The target was a Rap1a immunity protein domain-containing protein from Alphaproteobacteria.

Target sequence: MILLAAAVLISPPGMIDDSDARRIHGFDPSPDCAEWTEARRRNGPRAGALEAWVSGVLAGYNLYHPNGHRDILRGTDLAGAYAWIDNRCLADPDEALPDITIDLIAEFQIRTR

Starting minibinder sequence: SSEEVKEKAEKLKSAAEEAFKKGDKFKALAAIFYQEFVLHLNRDKLSDEEYKNFIKEANDLAQKVINSS

In silico complex, binder last:
Amino acid sequence: MILLAAAVLISPPGMIDDSDARRIHGFDPSPDCAEWTEARRRNGPRAGALEAWVSGVLAGYNLYHPNGHRDILRGTDLAGAYAWIDNRCLADPDEALPDITIDLIAEFQIRTR
Amino acid sequence: SSEEVKEKAEKLKSAAEEAFKKGDKFKALAAIFYQEFVLHLNRDKLSDEEYKNFIKEANDLAQKVINSS
Repeated sequence: MILLAAAVLISPPGMIDDSDARRIHGFDPSPDCAEWTEARRRNGPRAGALEAWVSGVLAGYNLYHPNGHRDILRGTDLAGAYAWIDNRCLADPDEALPDITIDLIAEFQIRTR
Repeated sequence: SSEEVKEKAEKLKSAAEEAFKKGDKFKALAAIFYQEFVLHLNRDKLSDEEYKNFIKEANDLAQKVINSS
């Protein structure tokens, strides 16, 4: 039994769960590939946070990048994007997740011309 | 250039704030996380203080958006 329930129980309802909020705040330092791989393996709240960040970057790219209306995930889905990152992060655990995300975007731009 | 990076970051922050005011949490978070991505890509064009301030502001806004549900 994980002790995450104890941390949740001590947080006031009107205050956000600070553990989740601080993980989002944690872009200093940026998460690295070792952290991504471990989070994915555990498939807990940290995996959700890192996946949401990647998902948000891809959505923001679609919305705000000059490439306009192309869906960078066309022909695949978020699960495919996460699996791609999984493979890259296993090969280079010291890389920063945002740097792997650059490579993801570059690869998927080629696929979705 | 440093000024181009800061301008892009400010535009994404504004887009996030506008989306949040309209109740579009998904679009707000997308703008914020893309802003963090852009800031990371251009970290060498910013002082440590500038980078940390932009990231702190982005994280604070993301927390506010997440907490609004």

Nothing was tested in the laboratory, and all structures and effects on binding described here are a model's predictions.

The first candidate carried F33M, which was predicted to diminish binding sharply relative to the starting design. In the binder's second helix, F33 had rested against target I24, A52, W53 and G56. Methionine kept G56 and reached V57 but let go of the others, and the hydrogen bond from binder E36 to target W53 also disappeared. A flat, rigid ring probably covered this patch better than a flexible chain could. The starting design remained the reference.

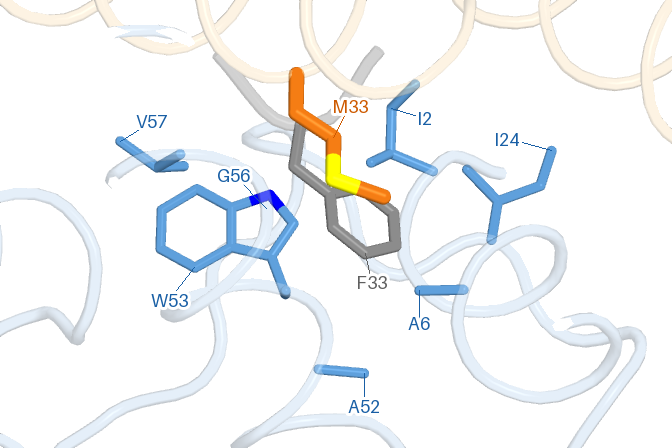
F33M near target I24, A52, W53, G56 and V57, with the old side chain in gray, the new one in orange and target residues in blue. These views use one predicted model apiece and draw its polar contacts as dashes; the text goes by what most predictions agree on, which may be fewer bonds.

With F26K/Q63E, predicted affinity was lower. Binder F26, in the second helix, had leaned on target A59, whereas lysine found no lasting partner. In the third helix, Q63 had only grazed target R22, and glutamate instead brushed target H25. The loss of a nonpolar contact was a plausible cause, although the two mutations were not separated.

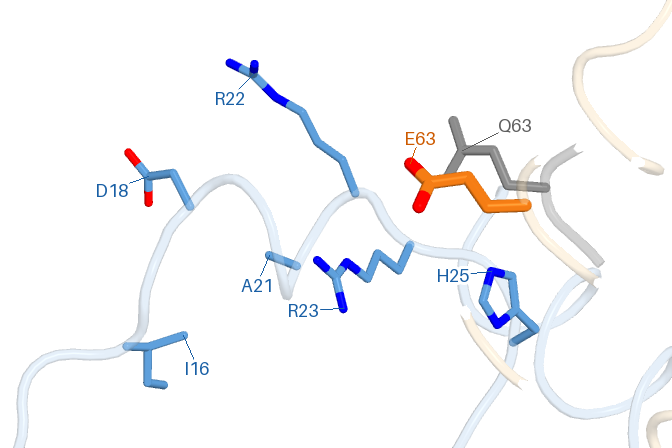
Q63E with target R22, H25 and their neighbors.

L41F, late in the second helix, was disfavored by the calculation. Leucine and phenylalanine both lay against target I102, so the contacts did not explain the difference. The bulkier ring may have been harder to accommodate there.

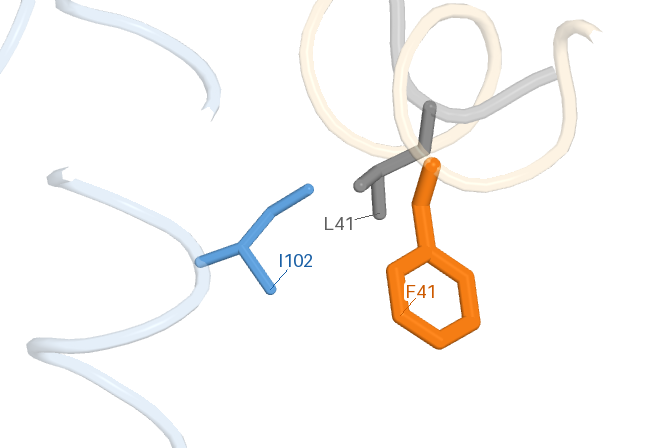
L41F beside target I102.

The pair K27L/I55R was predicted to diminish binding greatly, and the complex could no longer be modelled with confidence. Binder K27, in the second helix, had made only glancing contact with target L63 and Y64, while I55, in the third, had sat against target F27. Arginine put a long, charged side chain where a compact hydrophobic one had met an aromatic ring, and leucine removed a charge from the rim of the interface. Either mutation could have been responsible.

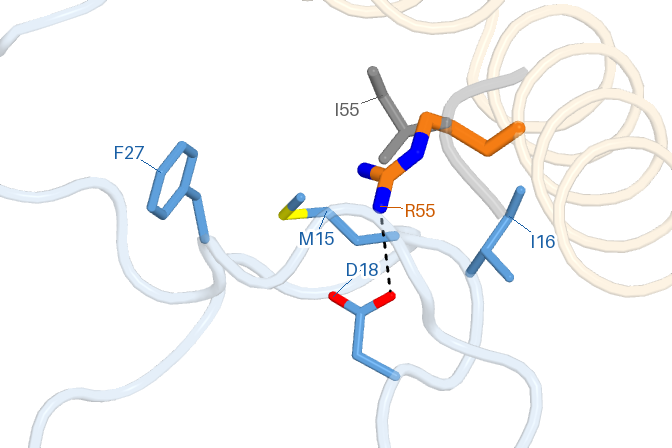
I55R with target M15, I16, D18 and F27.

For A31G/L41K, predicted affinity was far lower, and no reliable binding position emerged. The methyl group of binder A31, in the second helix, had touched target Y64. Glycine lacks that group and tends to destabilize helices, while lysine introduced a charge where L41 had met target I102. Their separate contributions were unknown.

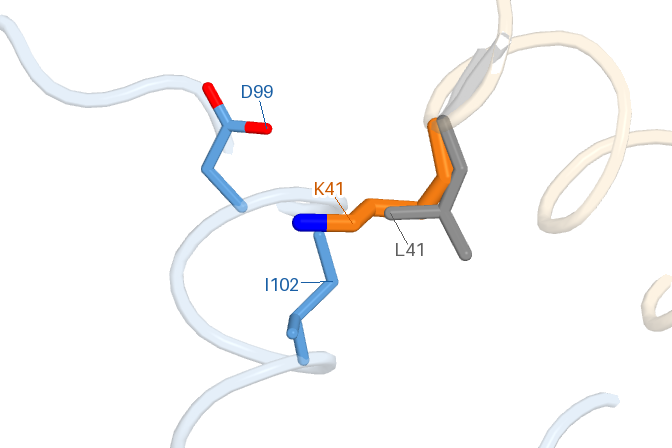
L41K near target D99 and I102, with the variant superimposed on the reference pose.

The calculation strongly disfavored Y34V and left the binder's placement uncertain. Y34, in the middle of the second helix, had lain across target G60, Y61 and Y64. Glycine has no side chain and leaves room for a ring to approach the target helix closely, with the tyrosines offering aromatic surface nearby. Short, branched valine probably could not span this site.

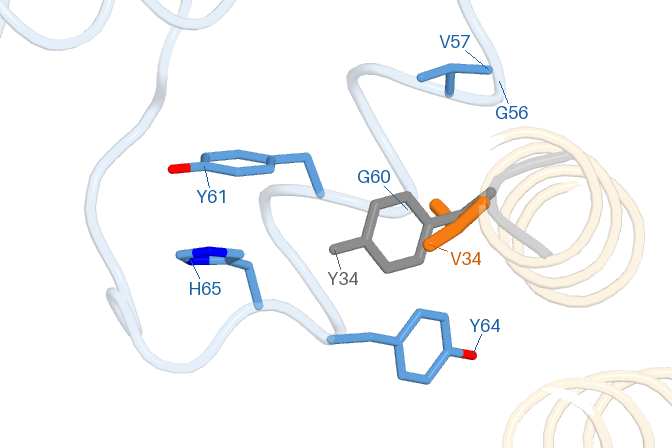
Y34V overlaid on the reference pose, with target G60, Y61, Y64 and surrounding residues.

N59S/I66E, both in the third helix, was predicted to boost binding. Binder N59 had contacted target H25, and serine only skimmed the adjacent G26. Binder I66 had rested on target I24, and glutamate made a marginal contact with target R22. The gain therefore came with looser contacts, which did not account for it. A negative charge near arginine may have helped, but no salt bridge was seen and neither mutation was tried alone. This candidate became the reference, and both mutations were carried forward.

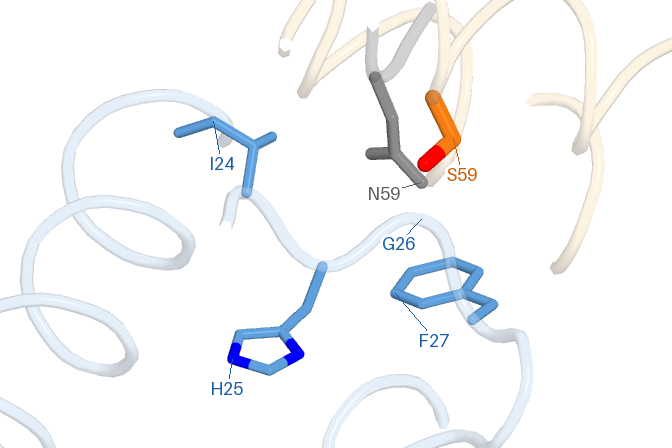
N59S beside the target loop of I24, H25, G26 and F27.

Y34H gave a much lower predicted affinity than the new reference, with no dependable model of the complex. Histidine retained an aromatic ring, but a smaller and more polar one than the tyrosine that had covered target G60, Y61 and Y64. Aromatic character alone thus seemed insufficient, and the size and nonpolar area of the ring probably mattered too.

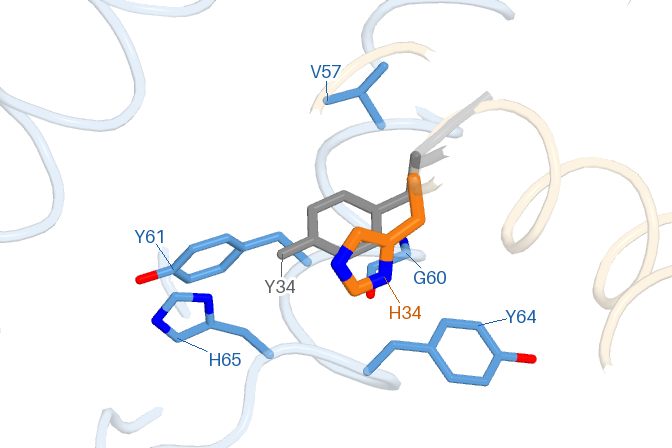
Y34H placed on the reference pose, with target V57, G60, Y61, Y64 and H65.

The next candidate, H40Y/S59W, left predicted affinity essentially unchanged. Binder H40, in the second helix, had touched target F27 and P98 and formed a hydrogen bond to target D99. Tyrosine gave up F27, lay against P98 and D99, and preserved the hydrogen bond. Tryptophan at binder position 59 covered target H25 and G26 more fully than serine had, yet the pair brought no net benefit. The mutations could have been individually neutral or could have offset each other, and the reference was kept.

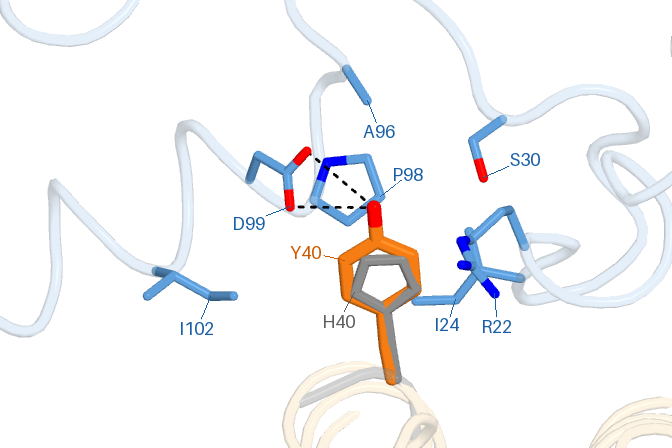
H40Y near target A96, P98, D99 and I102, with the old binder superimposed on the new pose.

L41Q was favored by the calculation. Glutamine contacted target I102 just as leucine had, so no new partner explained the improvement. Together with the result for phenylalanine, this suggested a partly exposed position, where a slender side chain could rest on I102 while turning a polar tip toward solvent. The mutation was retained, giving a reference with L41Q/N59S/I66E.

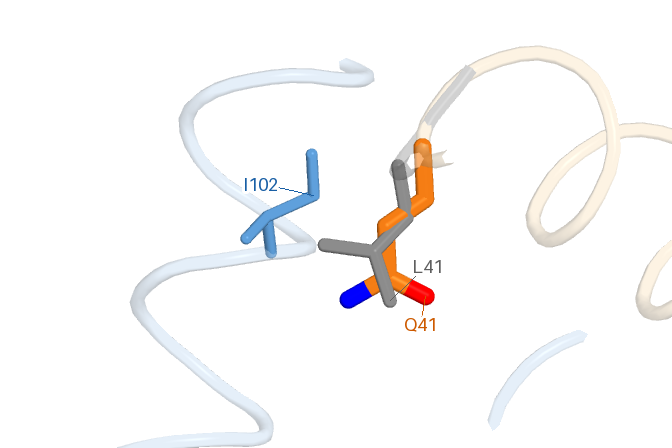
L41Q next to target I102.

The charge reversal E36K, in the second helix, was predicted to diminish binding severely. Glutamate had lain against target F27 and accepted a hydrogen bond from target W53. Lysine stayed against F27 but bonded to the backbone of target H25 instead. Elsewhere, binder K27 gained contact with target L63, and binder Q63 lost contact with target R22. A lysine amine cannot accept a hydrogen bond from the tryptophan ring, and the replacement bond apparently did not compensate.

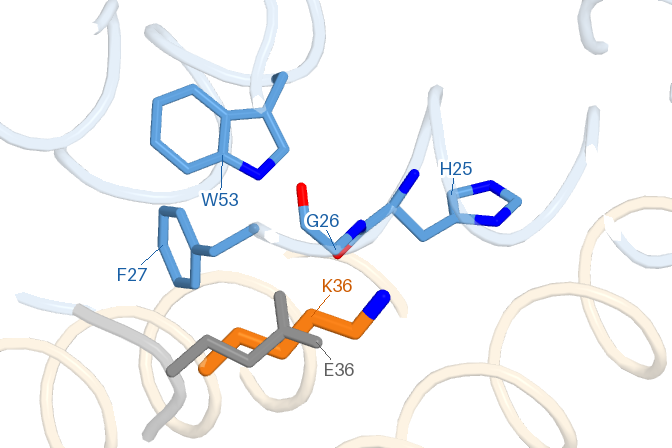
E36K with target H25, G26, F27 and W53.

Predicted affinity was also far lower with K27F. Where the binder's lysine had scarcely reached target L63 and Y64, phenylalanine settled against L63, while binder Q63 again lost its contact with target R22. The size of the penalty was not evident from these contacts. Both candidates with a hydrophobic residue here had fared poorly, which hinted that lysine's charge or flexibility was useful at the rim, although the earlier one also carried I55R.

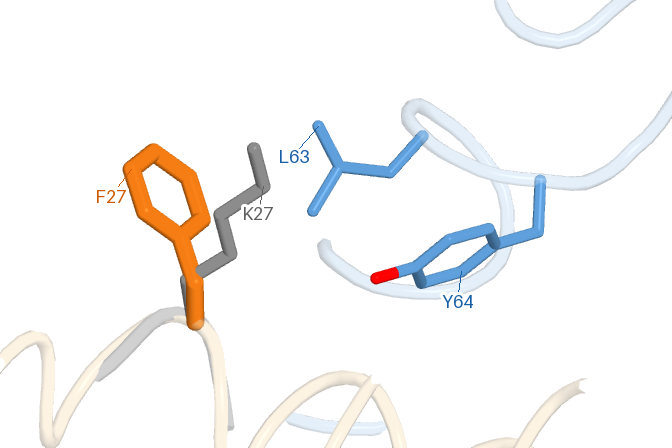
K27F beside target L63 and Y64.

F37E was heavily disfavored by the calculation, which could not settle on a bound arrangement. Binder F37, in the second helix, had occupied a hydrophobic pocket lined by target W53, V57, T101, I102 and I105. Glutamate would fill less of that space and bury a negative charge without a countercharge, a likely reason for the outcome.

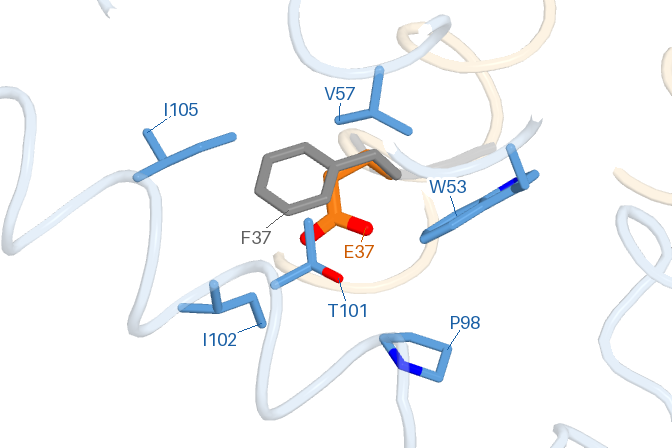
F37E overlaid on the reference pose, among target W53, V57, P98, T101, I102 and I105.

Combining E36R/F37Q was predicted to diminish binding markedly, again without a trustworthy pose. Arginine removed the binder's acceptor for the hydrogen bond from target W53, and glutamine put a polar amide in place of the ring that had filled the adjoining pocket. Both positions had already proved sensitive on their own, so the loss could not be assigned to one of them.

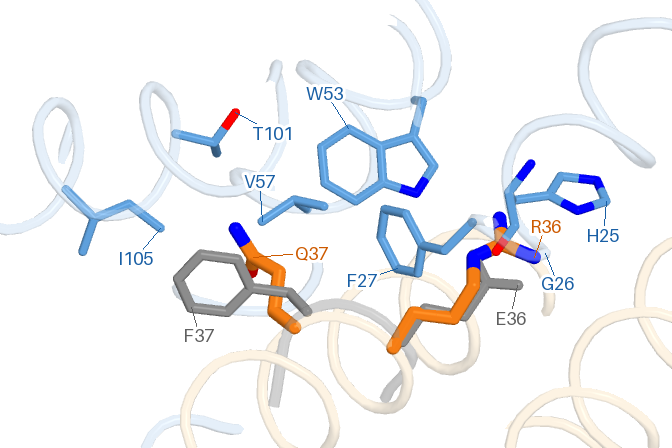
E36R/F37Q superimposed on the reference pose, with target H25, F27, W53, V57, T101 and I105.

With Y34Q, predicted affinity was much lower and the binder's position was poorly defined. Glutamine reaches farther than valine but offers no broad ring to lay over target G60, Y61 and Y64. The results for valine, histidine and glutamine were all consistent with a need for a large aromatic side chain.

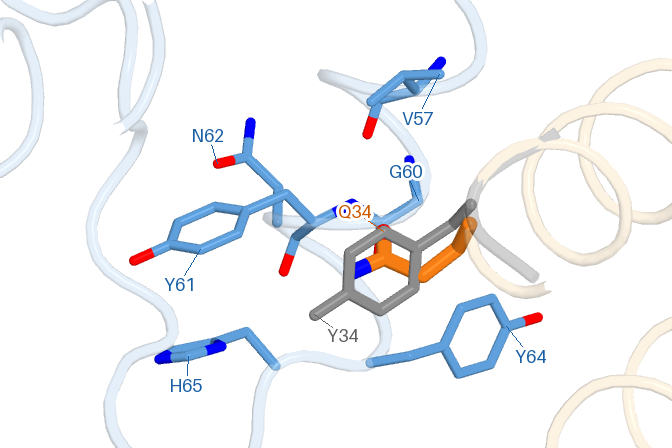
Y34Q placed on the reference pose, near target V57, G60, Y61, N62, Y64 and H65.

The calculation strongly disfavored A31N, for which it produced no convincing complex. The binder's alanine had fitted against target Y64. Asparagine is larger, more polar and less suited to a helix, so it may have crowded the tyrosine or disturbed the helix carrying most of the interface.

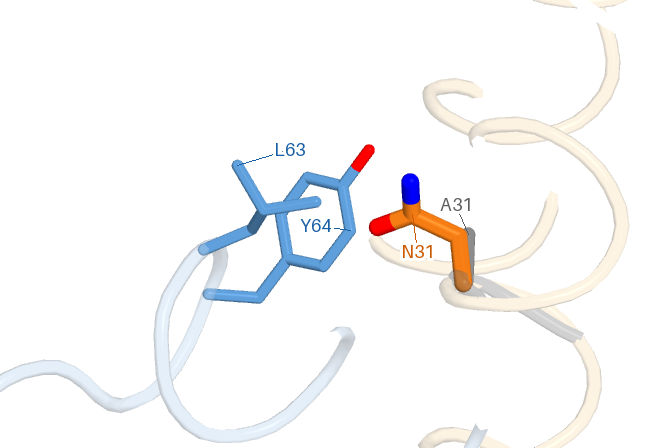
A31N overlaid on the reference pose, beside target L63 and Y64.

F37K was predicted to diminish binding greatly, and the binder adopted a different pose. Lysine lay outside the pocket that phenylalanine had filled between target W53, V57, T101, I102 and I105. It formed salt bridges with target E95 and D103 and came close to the like charge of target R88. These ionic contacts belonged to a rearranged complex and did not rescue it. The pocket appeared to tolerate neither sign of charge.

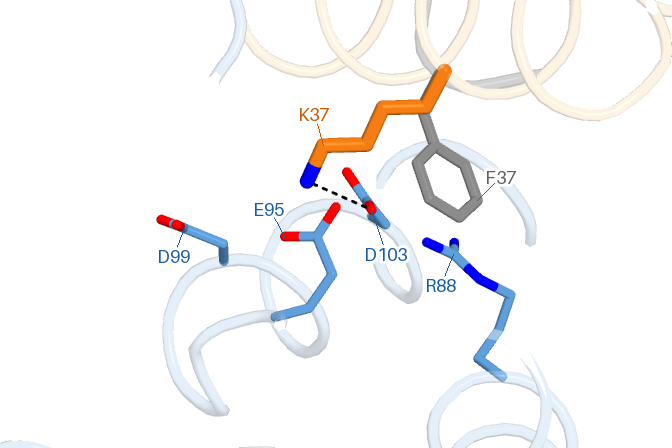
F37K with target R88, E95, D99 and D103, with the old binder superimposed on the new pose.

H40Y on its own gave a higher predicted affinity. Tyrosine again gave up histidine's contact with target F27 while keeping P98 and the hydrogen bond to D99, and this time it also contacted D99 and I102. The larger ring probably covered more of this surface while still supplying a donor for the aspartate. The earlier candidate with H40Y had carried S59W and lacked L41Q, so either difference might have explained why it showed no gain. This candidate became the reference.

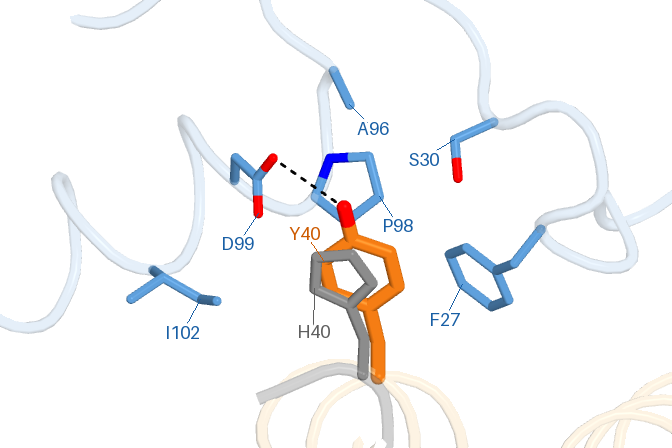
H40Y with target F27, S30, A96, P98, D99 and I102.

That design, carrying H40Y/L41Q/N59S/I66E, was the best overall, with a confidently modelled interface and a predicted affinity far higher than that of the starting design.

Final minibinder sequence: SSEEVKEKAEKLKSAAEEAFKKGDKFKALAAIFYQEFVLYQNRDKLSDEEYKNFIKEASDLAQKVENSS

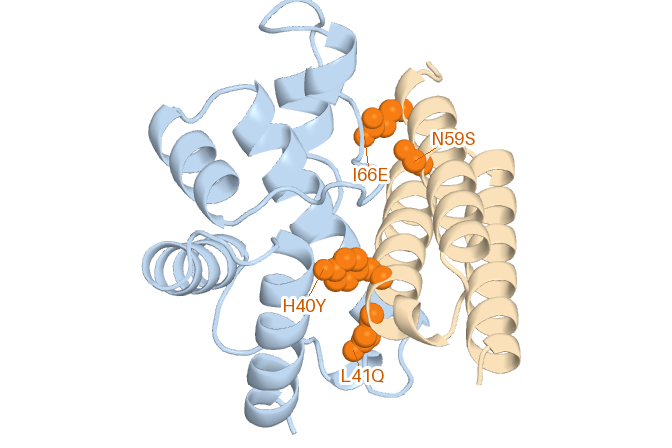
The final complex, with the target in pale blue, the binder in pale orange and the side chains that differ from the start as orange spheres.

Overall, the predictions favored a binder whose second helix presented large aromatic side chains to the target: F33 over target A52, W53 and G56, Y34 over target G60, Y61 and Y64, and F37 in the pocket of target W53, V57, T101, I102 and I105. Beside these, they favored a small residue, A31, against target Y64 and a hydrogen-bond acceptor, E36, for target W53. Toward the end of that helix, tyrosine was preferred at binder position 40, against target P98, D99 and I102, and glutamine was preferred to leucine or phenylalanine at position 41.

The final model also placed binder L12 and A15 against target Y64, A30 against target A59, and I55 against target G26 and F27, with salt bridges from binder R43 to target D99 and from binder K52 to target D28. None of these binder positions was varied alone. The polar residues S59 and E66 were favored as a pair despite making little contact.

The predictions argued against smaller or charged replacements for the central aromatic residues, a positive charge at binder position 36, and added bulk at positions 31 and 41, and they favored keeping lysine over phenylalanine at position 27. New contacts at the rim or in a shifted pose were not in themselves a sign of higher predicted affinity.